Antibody mutations against a phage tail assembly protein

The starting design is an antibody Fv that rests both its heavy and light chains on a phage tail assembly protein from Eubacteriales.

Target: MEKEKKVMESVETDIKQEWLKIKLKTPVEYQGIQVESLDMSGMETLTGRDLNAIYDLYANMGGSGIIMQEATLLFAQLIASKVTGFPLELFYAMKAGDSVKLKNRVYRFFFLEG

Starting design: VH: EVQLVESGGGLVKPGGSLRLSCAASGFSFGSYRMHWVRQTPEKRLEWVATIIGSGSYKYFPDSVKGRFTISRDNAKNSLYLQMNSLRAEDTAVYYCARSDYFLDGKLIDGMDVWGQGTTVTVSS VL: DIVMTQTPLSLSVTPGQPASISCKSSQRLVGLLGYNFLNWYLQKPGQSPQLLIYYASNRFSGVPDRFSGSGSGTDFTLKISRVEAEDVGVYYCMQTFNFRYTFGGGTKVEIK

Backbone model:
């Protein structure tokens, strides 16, 4: 019972971390770095201070007037830049399909997982 | 008080190994990219390694790639640099530094806090 | 790697007078969004480096307005409008254009 419970908790943790890694259909190459996947696990460690800074930057980049900014592509790109350490311009270079995938995973994190 | 404190420097012979540590306090360590930057006796600054907050991405210049490893323990607020196959040209003061991507509401790669440094001397 | 060339190697400045430091890169540092990926640091005697300027022209928090950065592409300048005693030290430019960061060789500023 105790051993089986620990195994189940480990499997659930692995599944959660798996969906926080976004495999790109088309790898992006930006300034000599080739990126094939995005590790978004850092979203789990974001603080309210981090989010306030992201909201401020989102607004400064023309995101004002959106009621649910967490559902936008720009917000997702700002989150991705913060948690991966890649510059925002890398995410602007991603193909549209992969960009929508990123947006949807960030939306899932803020609205469906939490 | 945001602080970074390096330790583990010393004298080592060519071909030897040394592990540097950087203790962080006063901020959310796991949210920051961490860097090692060294300053040679000639006062040149050379970037040595970068690790992002989660530890998933690590970057090195060719001069140390394959010899140096960077790691972090976010639970202990600690950054590490494992240096192997040391050479005389690795002699330097090693600084750890953090970068804050949301400086003034902008995404930048600026190293806003540095430690005081730890000295590594590679000499026969 | 992107080579960063600073001139002059040293400056001796009368207090209250201006100072100007040049940093040239071996390739353009302008990104897709128009930002120039160039930072300036000051290392005061006996201290570790401190950030002064990011994106070529933006002052970091707490940096006096006598410091200004300018330039675009490959040619960048740091200006100190009136040098004060606490401005003594070595100034470094650093590019963040790619993930293989490189520093300029440094410019020592002294009071004469």
């Amino acid at each position: 019972m105790e051993k089986e419970k620990k195994v189940m908790e480990s499997v659930e943790t692995d599944i959660k971390q798996e969906w926080l890694k976004i495999k790109l259909k088309t790898p992006v190459e930006y300034q000599g770095i080739q990126v094939e996947s995005l590790d978004m696990s850092g979203m789990e460690t974001l603080t309210g201070r981090d989010l306030n800074a992201i909201y401020d930057l989102y607004a400064n980049m023309g995101g004002s007037g959106i009621i649910m900014q967490e559902a936008t592509l720009l917000f997702a790109q700002l989150i991705a830049s913060k948690v991966t350490g890649f510059p925002l311009e890398l995410f602007y270079a991603m193909k549209a399909g992969d960009s929508v995938k990123l947006k949807n995973r960030v939306y899932r994190f803020f609205f469906l997982e939490g | 008080e945001v602080q970074l404190v390096e330790s583990g420097g010393g004298l080592v012979k060519p071909g030897g190994s040394l592990r540097l540590s950087c203790a962080a306090s006063g901020f959310s360590f796991g949210s920051y990219r961490m860097h090692w930057v060294r300053q040679t006796p000639e006062k040149r600054l050379e970037w040595v390694a970068t690790i992002i907050g989660s530890g998933s991405y690590k970057y090195f210049p060719d001069s140390v790639k394959g010899r140096f490893t960077i790691s972090r323990d976010n639970a202990k607020n600690s950054l590490y640099l494992q240096m192997n196959s040391l050479r005389a040209e690795d002699t330097a003061v090693y600084y750890c530094a953090r970068s804050d991507y949301f400086l003034d509401g902008k995404l930048i790669d600026g190293m806003d806090v540095w430690g005081q440094g730890t000295t590594v001397t590679v000499s026969s | 790697d992107i080579v960063m060339t600073q001139t002059p190697l040293s400056l001796s400045v009368t207090p209250g007078q201006p100072a100007s430091i040049s940093c040239k890169s071996s390739q353009r540092l302008v990104g897709l969004l128009g930002y120039n990926f160039l930072n300036w640091y000051l290392q005061k005697p006996g201290q570790s480096p401190q950030l002064l300027i990011y994106y070529a022209s933006n002052r970091f928090s707490g940096v006096p307005d006598r410091f200004s950065g300018s330039g675009s592409g490959t040619d960048f300048t740091l200006k100190i409008s009136r040098v004060e005693a606490e401005d003594v030290g070595v100034y470094y430019c650093m590019q963040t254009f790619n993930f293989r960061y490189t520093f300029g060789g440094g410019t020592k500023v002294e009071i004469k």

Every structure and binding outcome here is computed, not measured. Numbering runs sequentially along each chain rather than by an antibody scheme. Antibody residues are marked heavy or light, and all others belong to the target.

Heavy Arg33 hydrogen-bonds to the backbone of Gly85, in a target loop that continues through Phe86 and Pro87. Heavy Ser56 and heavy Tyr57 bond to a strand carrying Asp39, while heavy Phe102 lies against the helical residues Leu57 and Lys82. The light chain covers Gln31, Ile33 and residues between Phe86 and Tyr92. Each new design is compared with the working design, meaning the best so far.

1. Problem: What happens with heavy F102Y in CDR-H3 and light L33P in CDR-L1? Solution: Predicted affinity is far lower, so the start remains the working design. Originally, heavy Phe102 touches Leu57 and Lys82, and light Leu33 touches Leu88 and Tyr92. The mutant cannot be placed reliably on the target, so its contacts are unknown. A buried hydroxyl or a loop distorted by proline could be responsible.

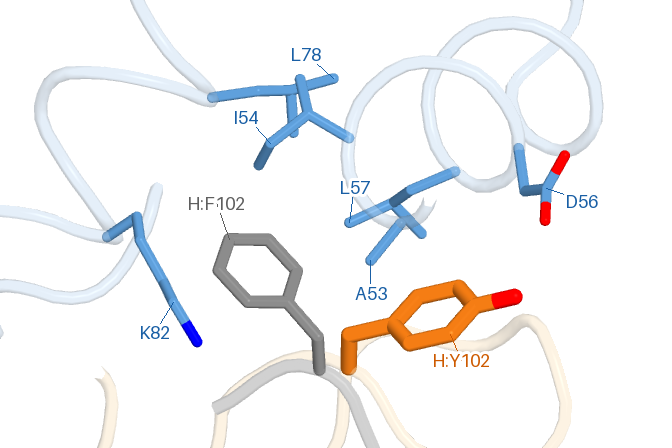
Heavy F102Y near Leu57, Leu78 and Lys82, with the old side chain gray, the new one orange and target residues blue. Here and below, any dashes link polar atoms that lie close in one sampled model; the discussion ignores those that don't recur across predictions.

2. Problem: How does heavy R33N/D100S, spanning CDR-H1 and CDR-H3, fare? Solution: It is superior by the score and becomes the working design. Heavy Asn33 keeps the backbone bond to Gly85 and also nestles against it, plausibly because a short amide fits close to a glycine. Heavy position 100 makes no lasting contact in either form. Heavy Ile52 shifts from Thr84 to Phe86, while heavy Tyr57 trades its Thr84 contact and Asp39 backbone bond for Val35 and the Glu36 backbone. Neither mutation can be credited alone.

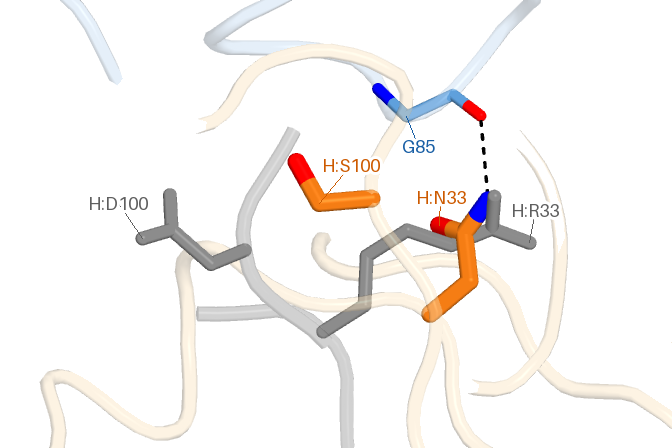
Heavy R33N/D100S, shown with target Gly85.

3. Problem: Does light F97S, which removes a ring from CDR-L3, matter? Solution: Predicted affinity is about the same, and the mutation is not kept. Phenylalanine and serine both merely graze Gln31, so the ring seems to have little packing to lose.

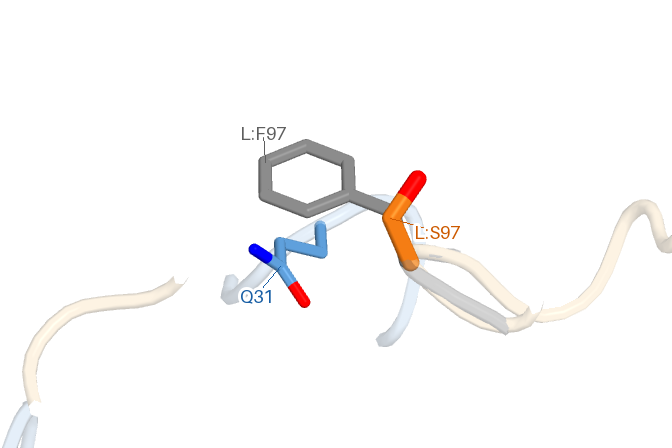
Light F97S beside target Gln31.

4. Problem: What about two tyrosines in that loop, light F97Y/N98Y? Solution: The design is level by the score, and the working design stands. Light Tyr97 now rests against Gln31, and light Tyr98 adds Gly32 to the Gln31 contact that asparagine makes. Light Phe99, however, loses Pro87, so the gains and the loss may cancel.

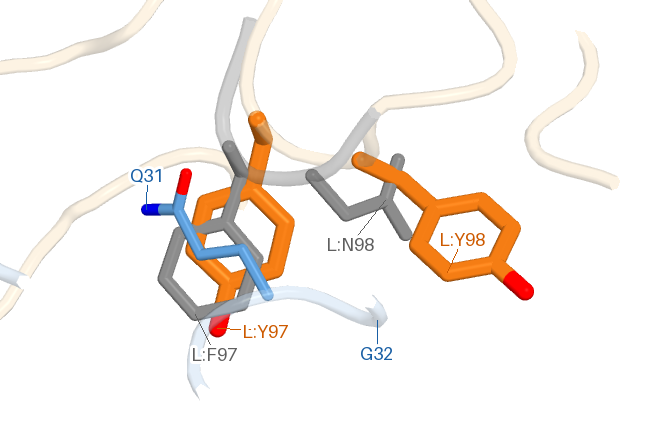
Light F97Y/N98Y with target Gln31 and Gly32.

5. Problem: What follows from pairing heavy F102L with light N98D? Solution: Predicted affinity hardly moves, and neither is retained. Leucine reaches the same helical residues as phenylalanine now does: Leu57, Leu78, Ser81 and Lys82. Light Asp98 touches Gln31, as the similarly shaped asparagine does. Both replacements appear to preserve the existing fit.

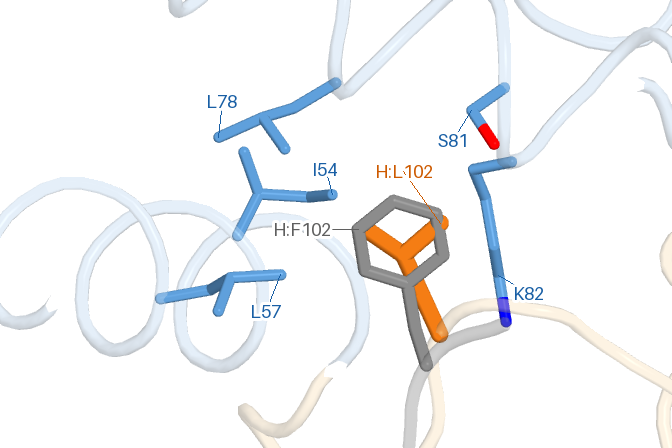
Heavy F102L among target Ile54, Leu57, Leu78, Ser81 and Lys82.

6. Problem: What does moving a side-chain branch in CDR-H2, heavy I52L, do? Solution: Predicted affinity is far higher, and this becomes the working design. Isoleucine touches Phe86, whereas leucine covers both Gly85 and Phe86. Heavy Ser56 regains its bond to Asp39, and heavy Tyr57 leaves Val35 and Glu36 to lie against Asp39 and bond to its backbone. Branching farther from the backbone may let the whole loop seat better.

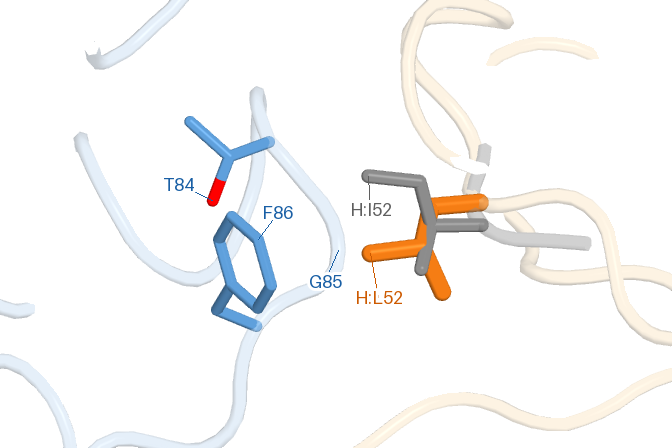
Heavy I52L next to target Thr84, Gly85 and Phe86.

7. Problem: How does a longer polar side chain in CDR-H2, heavy S56Q, compare? Solution: It is inferior by the score and is dropped. Glutamine still touches Asp39 but lacks serine's hydrogen bond, and light Leu32 loses its packing against Glu89. The short hydroxyl probably sits at a bonding distance that the longer amide overshoots.

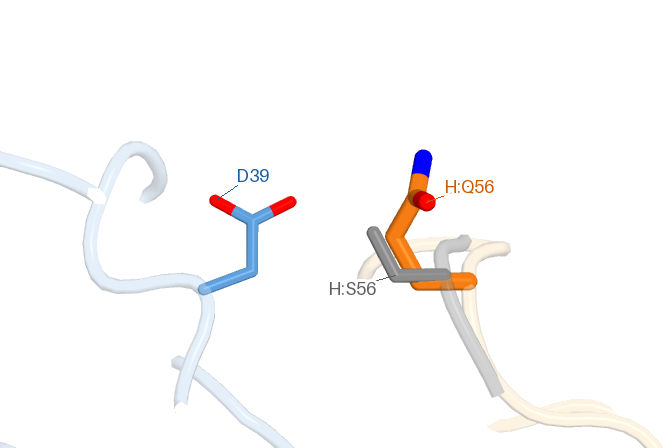
Heavy S56Q beside target Asp39.

8. Problem: What comes of heavy N33R/Y57F, restoring an arginine and removing a hydroxyl? Solution: The design is far inferior by the score and is set aside. Arginine bonds to the Gly85 backbone without asparagine's close packing. Phenylalanine keeps Phe86 but loses the Asp39 contact and cannot make tyrosine's bonds to the Ser37 and Asp39 backbone. The bond from heavy Ser56 to Asp39 goes too. Both mutations may contribute.

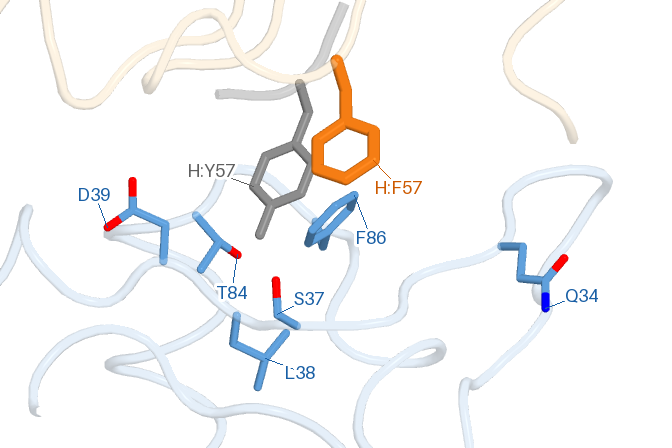
Heavy Y57F with target Ser37, Leu38, Asp39 and Phe86.

9. Problem: Does heavy K106Y, exchanging a charge for a ring in CDR-H3, change anything? Solution: Predicted affinity is essentially unchanged, so lysine stays. Lysine only brushes Leu57, and tyrosine only brushes Leu57 and Asn60. The position seems too peripheral for the ring to bury much surface.

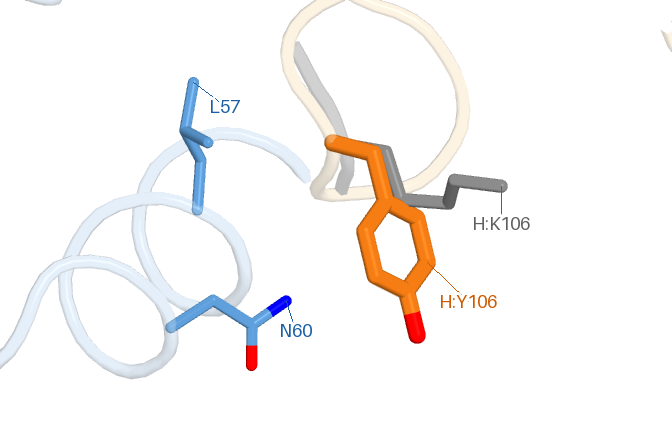
Heavy K106Y near target Leu57 and Asn60.

10. Problem: What if heavy Y57S keeps a hydroxyl but removes the ring? Solution: Predicted affinity is lower, and tyrosine is retained. Serine loses the backbone bonds to Ser37 and Asp39 and scarcely reaches Phe86, while heavy Ser56 again loses its Asp39 bond. Tyrosine's ring apparently both supplies packing and carries the hydroxyl out to the strand.

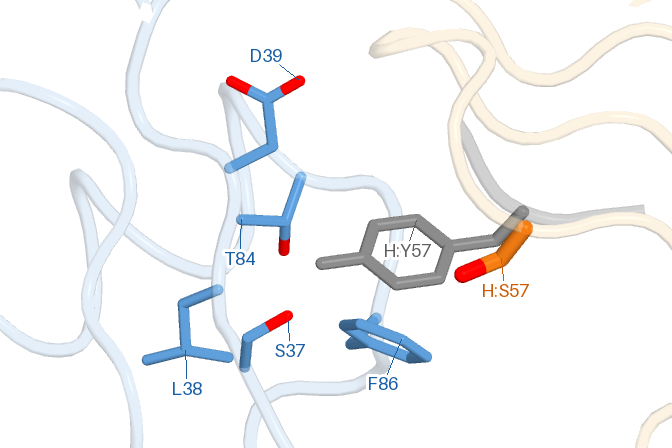
Heavy Y57S with target Ser37, Asp39, Thr84 and Phe86.

11. Problem: How does CDR-H2 respond to heavy G53P? Solution: The design is superior by the score, and proline is carried forward. Glycine only skims Thr84 and Gly85, whereas proline sits against both, and heavy Ser54 gains contact with Asp39. The ring probably fills a small gap, and it may also hold the loop in a suitable shape.

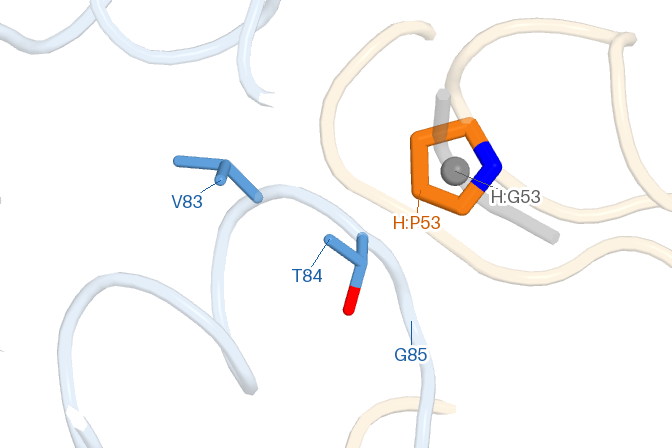
Heavy G53P beside target Val83, Thr84 and Gly85.

12. Problem: What is the effect of removing a CDR-H3 hydroxyl with heavy Y101F? Solution: The two designs are comparable by the score, so tyrosine stays. Either ring lies across Gly85, Phe86 and Pro87, which suggests that this hydroxyl contributes little.

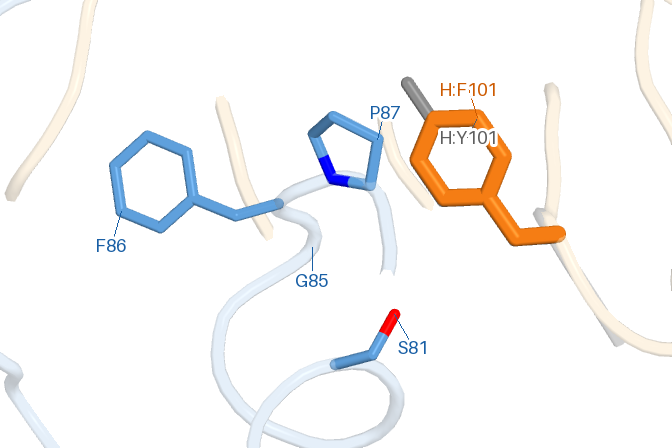
Heavy Y101F with target Ser81, Gly85, Phe86 and Pro87.

13. Problem: And a flexible, charged side chain there, heavy Y101K? Solution: Predicted affinity is lower, and the mutation is discarded. Lysine keeps Pro87 but loses Gly85 and Phe86. Since phenylalanine is tolerated, the likely need is a broad, flat surface to cover this target loop.

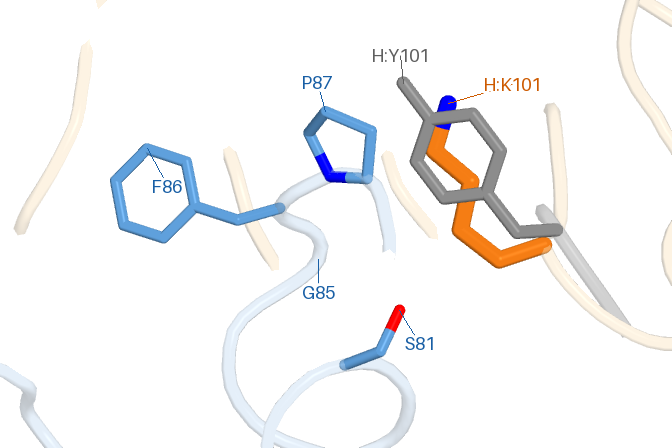
Heavy Y101K with target Ser81, Gly85, Phe86 and Pro87.

14. Problem: How does heavy F102L behave by itself? Solution: It is about equal by the score and is not adopted. Leucine holds Leu57, Leu78 and Ser81, although this time the Lys82 contact disappears, as does the backbone bond from heavy Gly105 to Asn60. Those losses have no evident cost, so hydrophobic contact with the target leucines may be what counts.

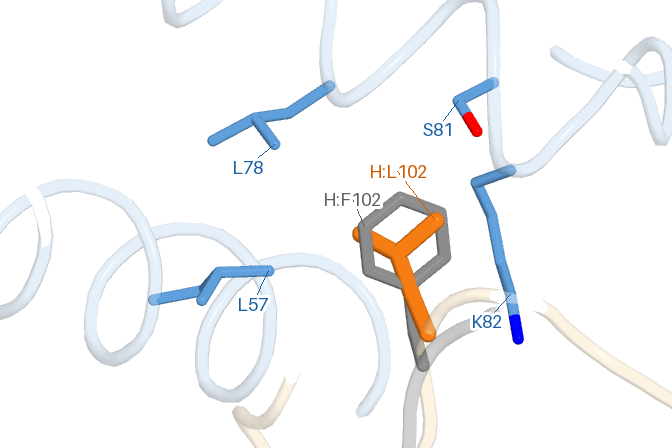
Heavy F102L among target Leu57, Leu78, Ser81 and Lys82.

15. Problem: What results from placing proline in CDR-H1 and glycine in CDR-H2, heavy N33P/S56G? Solution: Predicted affinity is far lower, and the working design is unchanged. Proline cannot donate asparagine's bond to Gly85 and makes only glancing contact, while glycine has no hydroxyl for Asp39. Heavy Tyr57 also lets go of Asp39, and light Leu32 loses packing against Glu89. The hold on both loop and strand seems to suffer, though each mutation's share is unknown.

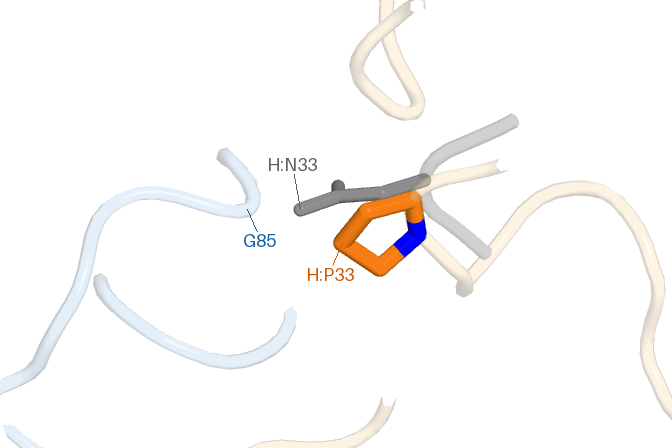
Heavy N33P beside target Gly85.

16. Problem: How do two amides in CDR-H2, heavy L52Q/Y57N, perform? Solution: The pair is inferior by the score and is left behind. Glutamine keeps Phe86 and replaces leucine's packing against Gly85 with a bond to its backbone. Asparagine loses tyrosine's bonds to Ser37 and Asp39 and hardly meets Phe86. The new bond apparently cannot repay the combined losses.

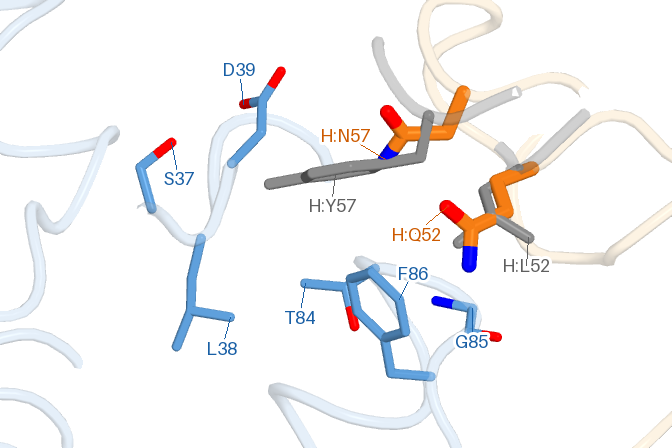
Heavy L52Q/Y57N with target Ser37, Asp39, Gly85 and Phe86.

17. Problem: What happens when heavy N33G removes that CDR-H1 side chain altogether? Solution: Predicted affinity is lower, so asparagine stays. Both the bond and the packing at Gly85 vanish. Heavy Tyr101 slips off Gly85 and Phe86 and bonds to Ser81, and heavy Ser54 loses packing against Asp39. New contacts from heavy Ser56 to Asp39 and heavy Tyr59 to Phe86 do not compensate. Asparagine therefore seems useful in itself, perhaps partly by positioning its neighbors.

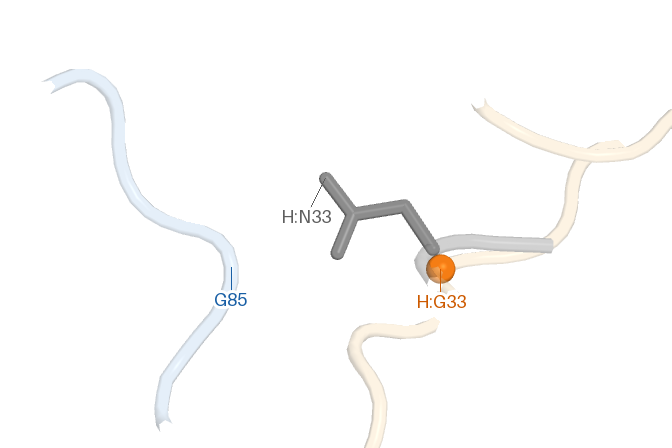
Heavy N33G beside target Gly85.

The best overall is design 11, which carries heavy R33N/I52L/G53P/D100S and the original light chain. Its predicted affinity is far higher than that of the start, and its interface is modelled with confidence.

Final design: VH: EVQLVESGGGLVKPGGSLRLSCAASGFSFGSYNMHWVRQTPEKRLEWVATILPSGSYKYFPDSVKGRFTISRDNAKNSLYLQMNSLRAEDTAVYYCARSSYFLDGKLIDGMDVWGQGTTVTVSS VL: DIVMTQTPLSLSVTPGQPASISCKSSQRLVGLLGYNFLNWYLQKPGQSPQLLIYYASNRFSGVPDRFSGSGSGTDFTLKISRVEAEDVGVYYCMQTFNFRYTFGGGTKVEIK

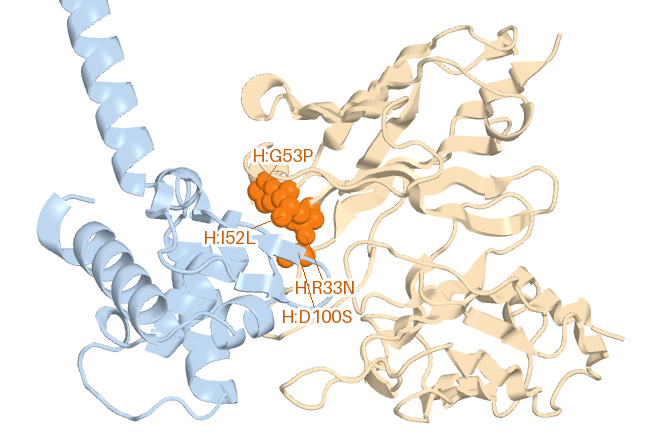
The whole final complex, with the target pale blue, the antibody pale orange and side chains that differ from the start as orange spheres.

The predictions favor a binder that fits closely around the target's Gly85, Phe86 and Pro87 while hydrogen-bonding to the strand at Ser37 and Asp39. The loop is best served by asparagine at heavy 33, leucine at heavy 52, proline at heavy 53 and an aromatic ring at heavy 101. The strand is best served by a short hydroxyl at heavy 56 and tyrosine at heavy 57, with heavy Ser54 also bonding to Asp39. The helical patch around Leu57 and Leu78 accepts either phenylalanine or leucine at heavy 102.

On the other chain, light Leu32 and light Leu33 hold Glu89 through backbone bonds, and light Phe99 covers Ile33, Phe86 and Pro87. The mutations tried at light 97, light 98 and heavy 106 make little difference. The predictions disfavor removing the side chain at heavy 33, lengthening heavy 56 to glutamine, shrinking heavy 57 or putting lysine at heavy 101. Proline at heavy 33 or light 33 and phenylalanine at heavy 57 also call for caution, although each appears only alongside another mutation.